# Minibinder edits against peptide methionine sulfoxide reductase MsrB

The target was peptide methionine sulfoxide reductase MsrB from Hyphomicrobiales.

Target sequence: MPNPAPSPAAEGHGDAKVVKSESEWRSCLTPEQFRITREHGTERAFTGPYWDEKRAGLYSCVACGTPLFRSEAKYDSGTGWPSFFAPISPDSVVTHEDTSHGMRRIEVRCASCESHLGHVFPDGPAPTGLRFCLNGTALKLAPDDGDTRGA

Starting binder sequence: PGPPTYSDKEYRKRLKIRKKYFERVYKKAEKALDDEDDDDKKKKLKAEMREAKRIVAFAERLLKYYAR

This is the structural model for those sequences.
């Protein structure tokens, strides 16, 4: 029987899925990107990219390139991970219960490729009250003015 | 990443407060839209309504995790 494949763009705007084999993901991601996005890893606080990033721009999924967060929603949470109070659209991310490590948290993944991004907590600032606390290694910043220095 | 700051009970409370706040924002904008004739002001009100509805929907999604 043929494998069911996601229908690209058949579900309207923003619904296309990116599906790759493990070996395909390994070929297009660095080992650390793979560990974080595909193996649910977490970078140590204050060690990854973007926790102190201030440039205006678009943060996309490092694995599939889907737009996820705008810099206008980014804020300094003091945690050592980049933090956002909202995604570009609620449909750009999906959530899952996470009971690993003796904690109960809500995991956030890219809706398009299911890459692990981090967690969301309802302890963030206005307007949403949400803190999307993400691994910077799972993101790629495209600055609005084209400045790509750092990251 | 990192541990939760607050208990599940406190997170439920925070989410309910935010949901109710944005339900009110939506209703106020809806009433203002009914009386508005200026196209630019209408666009702003409609955008406010869409954002409030999205925040309410996301809060409802998260509340399911803390109801258990």
């Amino acid at each position: 029987m043929p494998n069911p494949a996601p229908s690209p763009a058949a579900e309207g705007h923003g619904d296309a899925k990116v599906v790759k084999s493990e070996s395909e993901w390994r070929s297009c991601l660095t080992p650390e990107q793979f560990r974080i996005t595909r193996e649910h890893g977490t970078e140590r606080a204050f060690t990854g990219p973007y926790w102190d990033e201030k440039r205006a721009g678009l943060y996309s999924c490092v694995a599939c390139g889907t737009p996820l967060f705008r810099s206008e929603a980014k804020y300094d949470s003091g945690t050592g991970w980049p933090s956002f109070f909202a995604p570009i659209s609620p449909d750009s991310v999906v959530t899952h219960e996470d009971t690993s490590h003796g904690m109960r948290r809500i995991e956030v993944r890219c809706a398009s490729c299911e890459s692990h991004l981090g967690h969301v907590f309802p302890d963030g600032p206005a307007p949403t009250g949400l803190r999307f606390c993400l691994n910077g290694t799972a993101l790629k910043l495209a600055p609005d003015d084209g400045d790509t220095r750092g990251a | 990443p990192g541990p939760p700051t607050y208990s599940d009970k406190e997170y439920r409370k925070r989410l309910k407060i935010r949901k109710k706040y944005f339900e009110r924002v939506y209703k106020k904008a809806e009433k203002a839209l009914d009386d508005e004739d200026d196209d630019d002001k209408k666009k702003k009100l409609k955008a406010e309504m869409r954002e409030a509805k999205r925040i309410v929907a996301f809060a409802e999604r998260l509340l399911k995790y803390y109801a258990r």

All structures and changes in binding reported here were predicted by computation, not measured.

## Helix 1 and the target's Phe121–Asp123 segment

For the binder carrying R14F, predicted association with the target was strongly disfavored relative to the parent sequence, initially the starting design. Arg14, in helix 1, had only grazed the target's Pro122, and the mutant could not be placed reliably. So marginal a contact did not explain the loss.

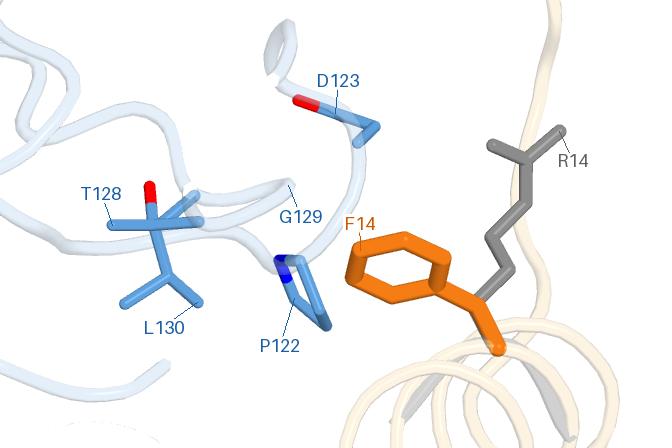
R14F overlaid on the parent's pose near Pro122 and Asp123, with the old side chain gray, the new one orange and target residues blue. Here and below, any dashes link polar atoms that lie close in one sampled model; a bond that most other predictions lack is treated as absent in the text.

The next mutant combined P3N, D8E, Y11N and Y66M, and the prediction was greatly reduced binding. In the parent, Asp8 formed a salt bridge with the target's Arg104, Tyr11 lay along its Phe121–Asp123 segment, and Tyr66 touched Ile106 and Pro122. No dependable complex emerged, and no single edit could be blamed.

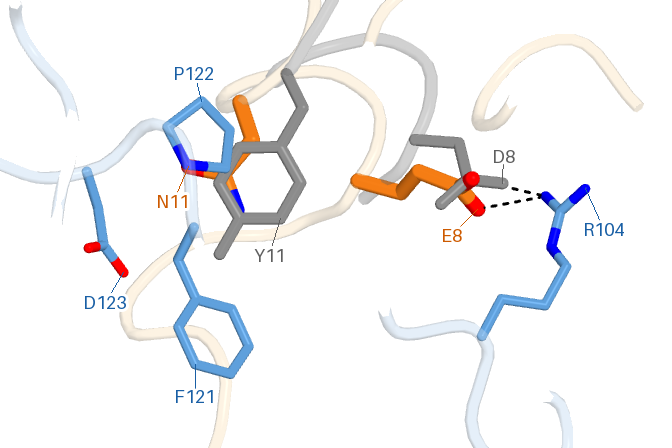
Y11N and D8E beside the target's Arg104, Phe121, Pro122 and Asp123.

The binder with Y11L was predicted to fall far short of the parent sequence. Leucine removed both the ring that rested on the target's Phe121 and Pro122 and the ability to hydrogen-bond with Asp123. The mutant's position on the target was uncertain.

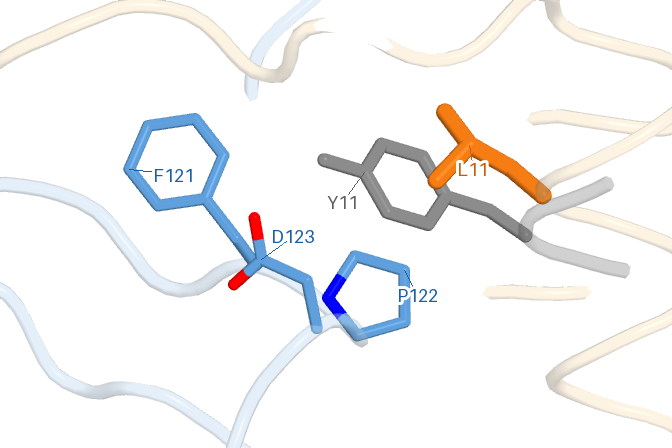
Y11L beside the target's Phe121, Pro122 and Asp123.

With Y11S, the binder was predicted to grip the target better. Serine kept only the contact with the target's Pro122. Elsewhere, the binder's Phe58 reached Val93, while Pro4 left Phe121 and Tyr66 left Pro122. The tyrosine was evidently dispensable, although the contacts did not explain why serine was favored and leucine was not. This mutant became the parent sequence.

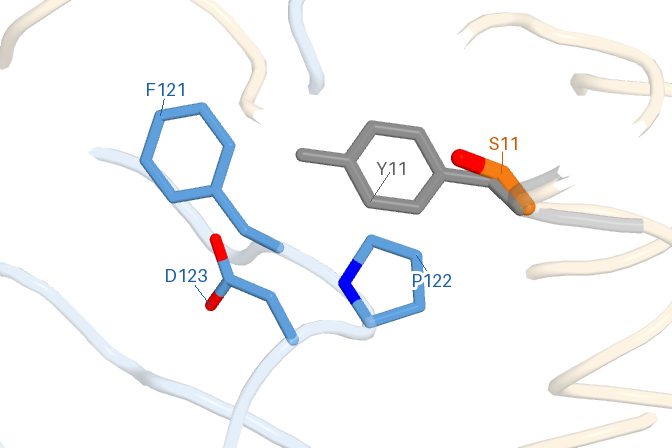
Y11S beside the target's Phe121, Pro122 and Asp123.

## Helix 2 and the strands around the target's Ile106

The result for Y65N was a sharp deterioration in predicted binding. Tyr65, near the end of helix 2, had covered the target's Thr95, His96, Glu97 and Ile106, with hydrogen bonds to Thr95, the His96 backbone and, through its own backbone, Arg104. Asparagine retained only Ile106 and was probably too short and polar to span this surface.

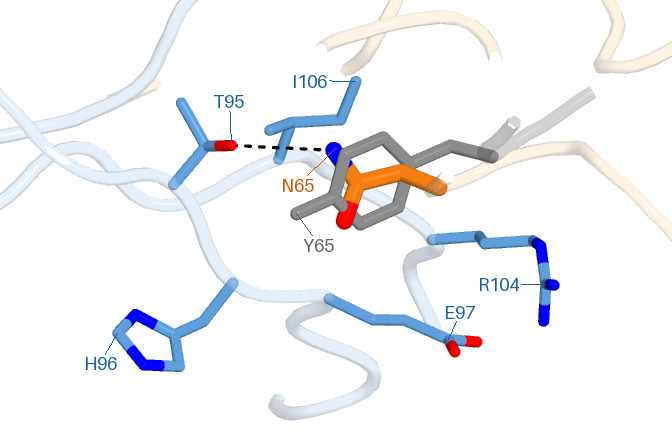
Y65N with the target's Thr95, His96, Glu97, Arg104 and Ile106.

Judged against the parent sequence, the Y66D mutant's predicted hold was much looser. Tyr66 had leaned on the target's Ile106, and the mutant found no well-defined placement. A short, charged carboxylate was presumably a poor partner for that hydrophobic side chain.

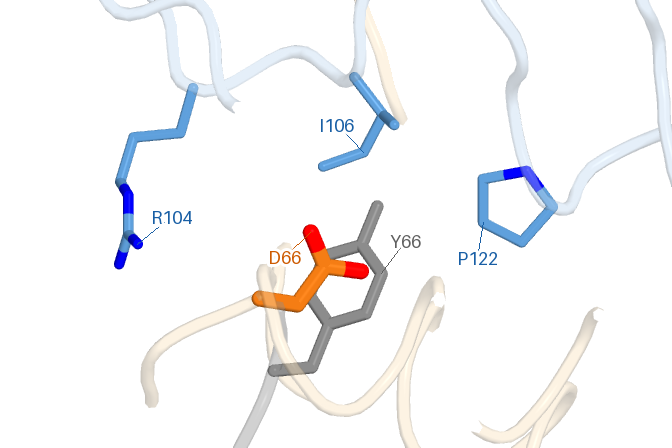
Y66D near the target's Arg104, Ile106 and Pro122.

For the binder carrying L62F, computed association was heavily disfavored. Leu62 had nestled among the target's Ile106, Val120 and Leu130, whereas the phenylalanine mutant could not be docked with confidence. Both residues are hydrophobic, which suggested that this site had little room for a larger, rigid ring.

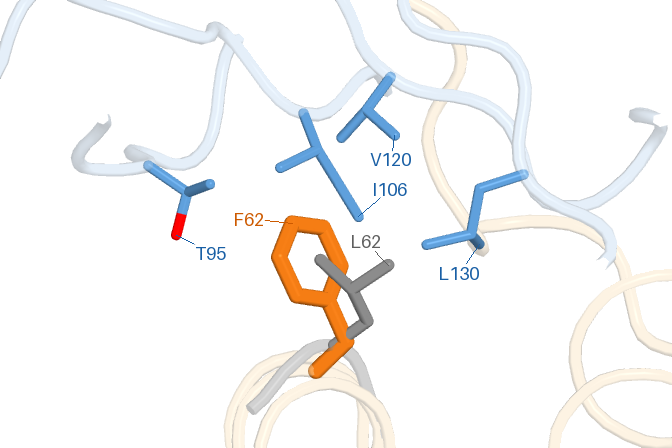
L62F superimposed on the parent's pose among the target's Thr95, Ile106, Val120 and Leu130.

## The N-terminal loop and both helices

Y6F, S11Y, L63I and Y65L were examined together and were predicted to reduce binding. Phe6 still touched the target's Asp123, the restored Tyr11 regained its former contacts, and position 63 stayed off the interface. Leu65 met Thr95 and Ile106 but lost His96, Glu97 and the hydrogen bonds made by Tyr65. That loss and the reversal of Y11S could each have contributed.

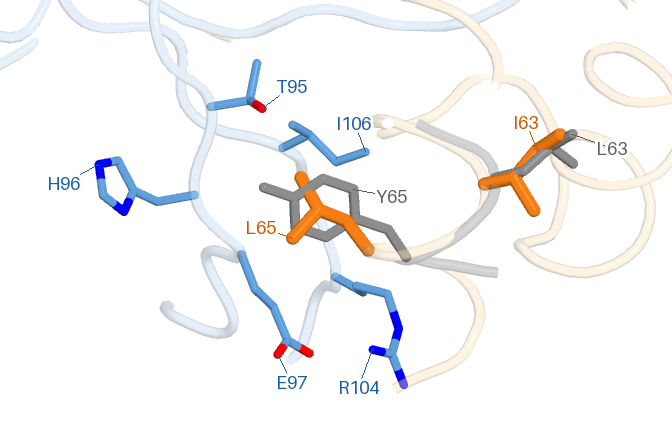
Y65L and L63I, shown with the target's Thr95, His96, Glu97, Arg104 and Ile106.

The binder with S11D, R18E, R54K and Y65F was predicted to underperform the parent sequence badly, and its binding mode was unresolved. The edits put negative charge where the binder had touched the target's Pro122 and Thr128, kept a positive charge beside Pro90, and removed the Tyr65 hydroxyl. Their effects could not be separated.

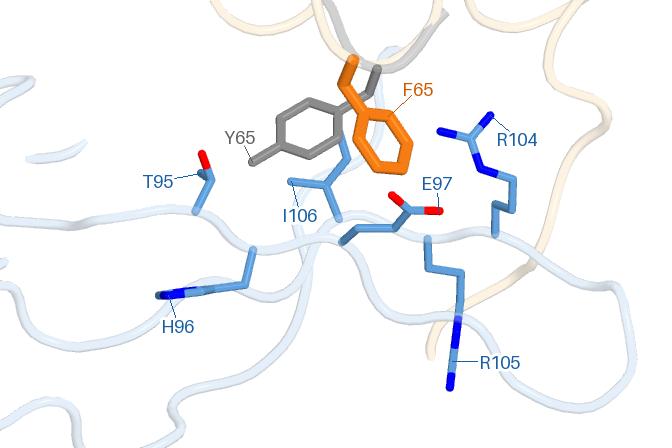
Y65F with the target's Thr95–Glu97 and Arg104–Ile106 segments.

With F22H, I55T, L62M and Y66F, the modelled grip was far worse. Phe22 and Ile55 had offered nonpolar surfaces to the target's Pro127 and Thr128, and both became more polar. Leu62 and Tyr66, both against Ile106, changed more conservatively. No trustworthy structure was available to show which edit mattered.

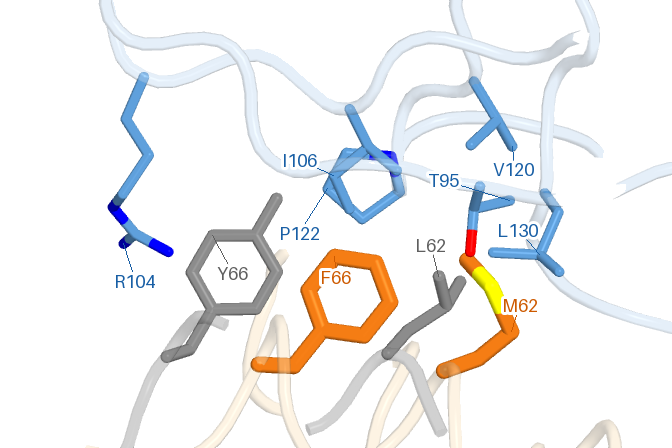
L62M and Y66F near the target's Ile106, Val120 and Leu130.

For P1G, R54K, Y65K and Y66F, the outcome was a steep fall in predicted binding, without a settled arrangement of the chains. Glycine removed the N-terminal ring that had sat against the target's Thr42, Trp81 and Cys133, while lysine replaced the broad face of Tyr65 with a charged chain. Either was a plausible cause, but neither was isolated.

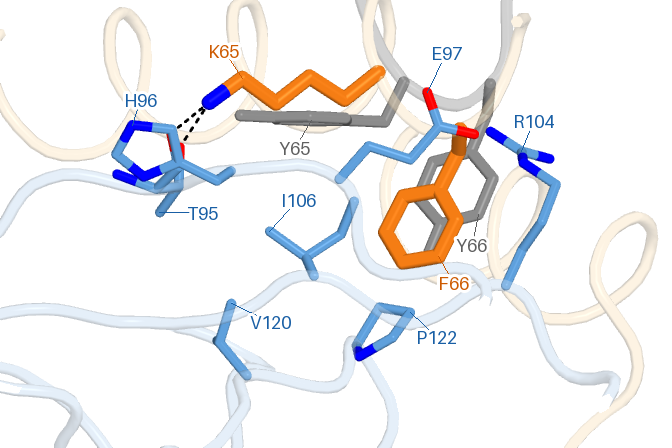
Y65K and Y66F near the target's Thr95, His96, Glu97 and Ile106.

Compared with the parent sequence, the mutant bearing Y6K, R14L, F22M and Y66V had a much weaker predicted hold. It lacked the aromatic rings that had met the target's Asp123, Pro127 and Ile106, respectively. Lys6 might in principle have paired with Asp123, but the complex was too uncertain to show this.

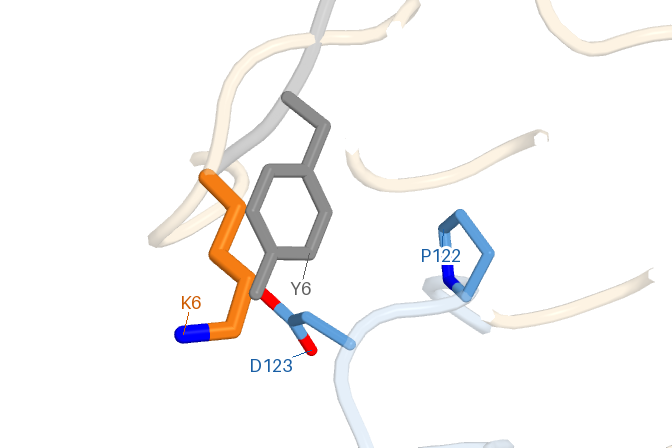
Y6K beside the target's Pro122 and Asp123.

For the binder carrying T5K, D8A, R61K and Y65M, predicted association was disfavored. Lys5 touched the target's Asp123 without threonine's hydrogen bond, and Ala8 gave up the salt bridge with Arg104. Lys61 merely brushed Thr95, whereas Arg61 had bonded to the backbone of Pro90 and Val93. Met65 covered the same residues as tyrosine but without its hydrogen bonds. The combined loss of polar contacts probably accounted for the decline.

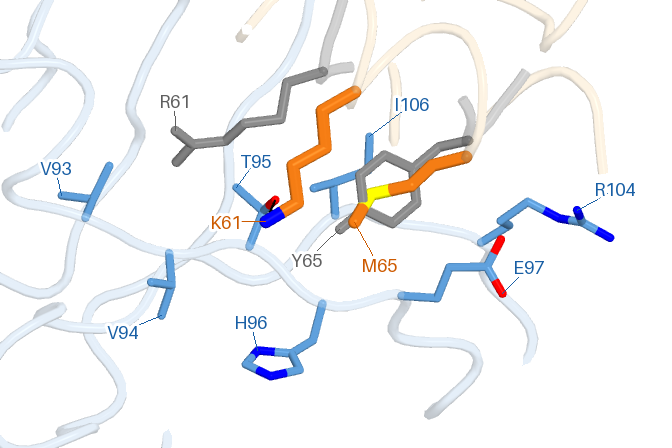
Y65M and R61K along the target's Val93–Glu97 segment, with Arg104 and Ile106.

Y6L, R14L, E51R and F58D together drew a prediction of severely reduced binding, and no credible complex was obtained. Phe58 in helix 2 had rested on the target's Pro90, Val93, Leu130 and Phe132. Introducing a charge onto this hydrophobic patch was the likeliest cause, although the other edits could not be excluded.

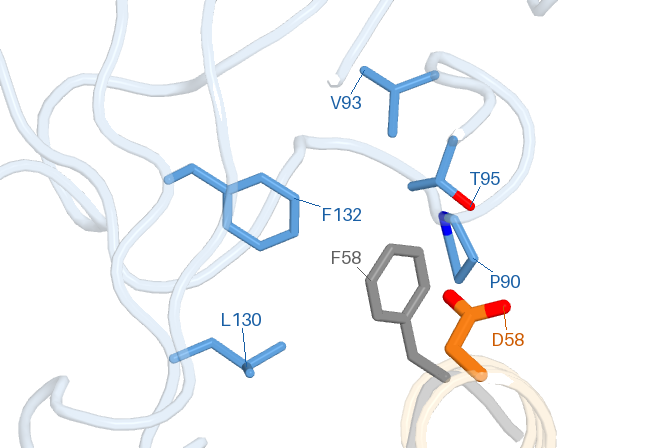
F58D with the target's Pro90, Val93, Thr95, Leu130 and Phe132.

The binder with Y65R was predicted to trail the parent sequence by a wide margin. Arginine kept hydrogen bonds to the target's Thr95 backbone and Arg104, and still touched His96 and Ile106. However, it no longer lay over Thr95 and Glu97, and formed no salt bridge with the latter. Length and hydrogen bonding seemed insufficient here when the side chain was charged.

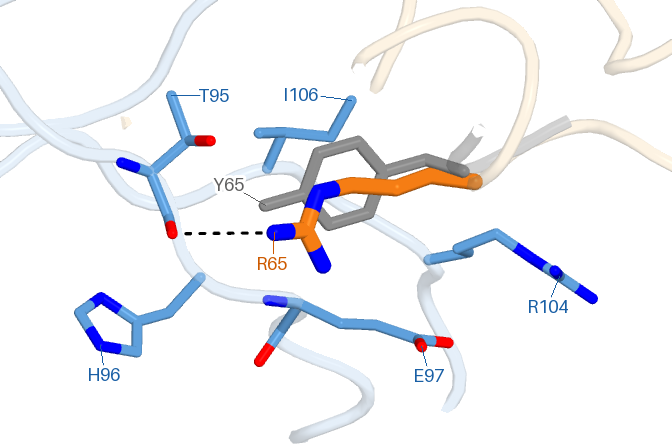
Y65R with the target's Thr95, His96, Glu97, Arg104 and Ile106.

With T5R, R54K, I55Y and Y65M, the binder was predicted to grip the target better. Arg5 traded a hydrogen bond with the target's Asp123 for one with the Ser77 backbone, despite approaching the like-charged Arg131. Lys54 added a salt bridge with Asp91, and Tyr55 reached Pro90 as well as Thr128. Met65 lay over Thr95, His96 and Ile106 and kept the backbone bond to Arg104, while the binder's Phe58 shifted from Pro90 and Val93 toward Thr95. R54K and Y65M had both appeared in weaker mutants, and no edit could be credited alone. All four were carried into the new parent sequence.

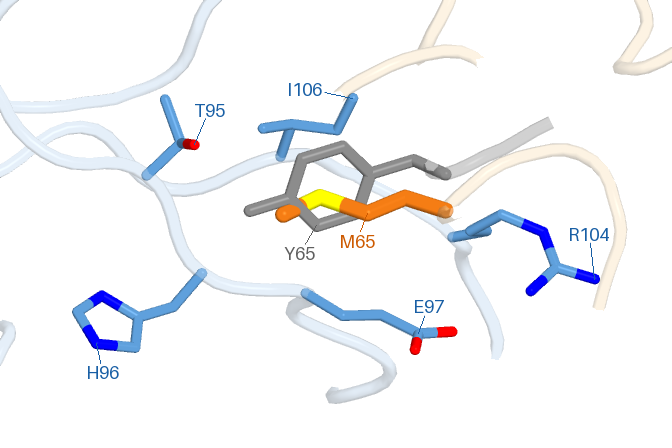
Y65M with the target's Thr95, His96, Glu97, Arg104 and Ile106.

## The target's Pro90, Thr128 and Asp123 surfaces

The finding for Y55E was that predicted binding deteriorated greatly. Tyr55 had spanned the target's Pro90 and Thr128, but glutamate made no stable contact. The binder's Phe22 also left Thr128, and Arg18 moved its hydrogen bond from the backbone of Pro127 to that of Thr128. Since isoleucine had also served at position 55, the site appeared to prefer nonpolar bulk to negative charge.

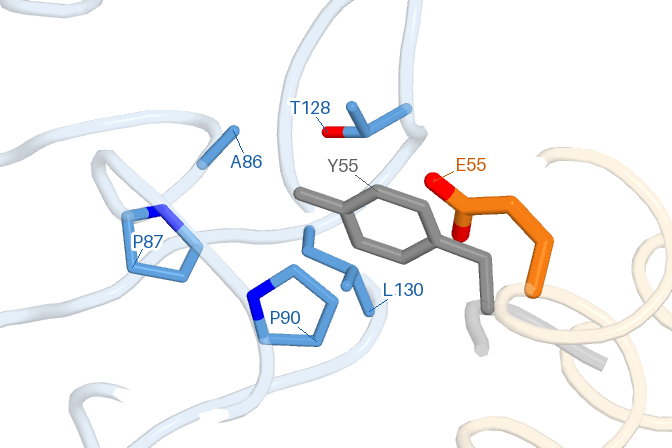
Y55E near the target's Pro90, Thr128 and Leu130.

Set against the parent sequence, the P4F mutant's computed hold was looser. Pro4 had touched the target's Met103, Arg105 and Phe121, whereas phenylalanine lay along Phe121, Pro122 and Asp123. The binder's Pro3 gained contacts with Thr79 and Arg131, but Gly2 lost its backbone bond to Arg105, Arg5 lost its close contact with Asp123, and Ser11 left Pro122. Proline had probably held the N-terminal loop in a more suitable shape.

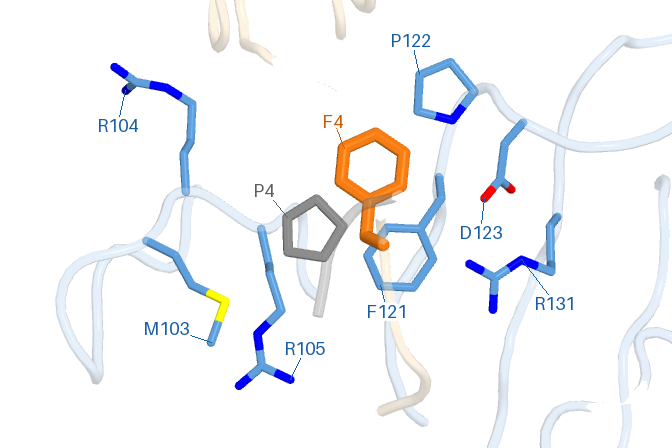
P4F with the target's Met103–Arg105 and Phe121–Asp123 segments and Arg131.

For the binder carrying R5M, R14F, F58I and R68M, predicted association was strongly disfavored. Met5 removed the like-charge pairing with the target's Arg131 and bonded through its backbone to Asp123, but lost Ser77. Phe14 scarcely reached Pro122, Ile58 touched Pro90 instead of Thr95, Leu130 and Phe132, and Met68 forfeited a salt bridge with Glu97. R14F had been costly alone in the starting design, but its share here was unknown.

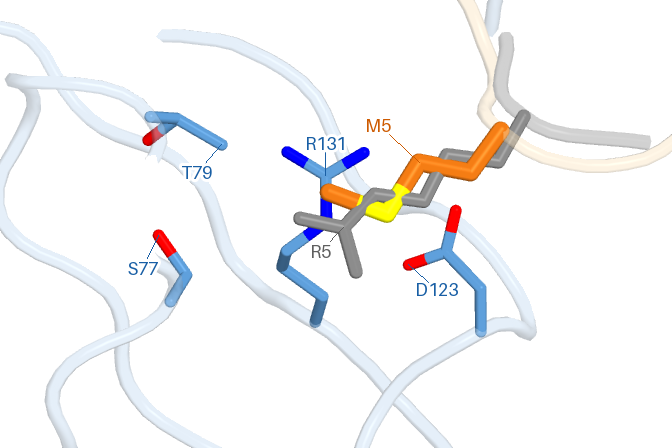
R5M near the target's Ser77, Thr79, Asp123 and Arg131.

## The resulting design and the target's preferences

The best design carried T5R, Y11S, R54K, I55Y and Y65M. It was predicted to bind far better than the starting design, with a confidently modelled interface.

Final binder sequence: PGPPRYSDKESRKRLKIRKKYFERVYKKAEKALDDEDDDDKKKKLKAEMREAKKYVAFAERLLKMYAR

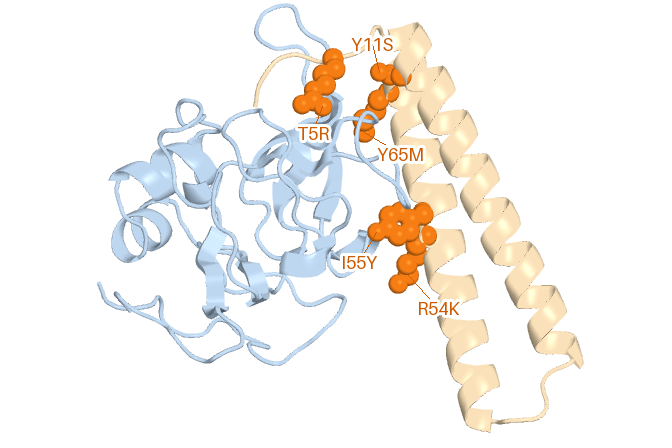
The final complex, with the target pale blue, the binder pale orange and side chains that differ from the start as orange spheres.

The predictions favored an uncharged, largely hydrophobic face on helix 2. Leucine suited binder position 62, against the target's Ile106 and Val120, and tyrosine suited positions 55 and 66, against Pro90 and Thr128 and against Ile106, respectively. Position 65 accommodated tyrosine or, alongside other edits, methionine across Thr95, His96 and Ile106. Phe58 covered the target's Leu130 and Phe132, although it was never edited alone.

Outside that face, the predictions favored proline at position 4, serine over tyrosine or leucine at 11, and arginine over phenylalanine at 14. The best model also retained Pro1 against the target's Trp81, bonded Arg5 and Arg18 to the target's backbone, and paired the binder's Asp8, Lys54 and Arg68 with Arg104, Asp91 and Glu97, respectively. The individual value of these contacts was untested.

The edits to avoid, according to the predictions, were acidic residues at 55 or 66, asparagine or arginine at 65, leucine at 11, and phenylalanine at 4, 14 or 62.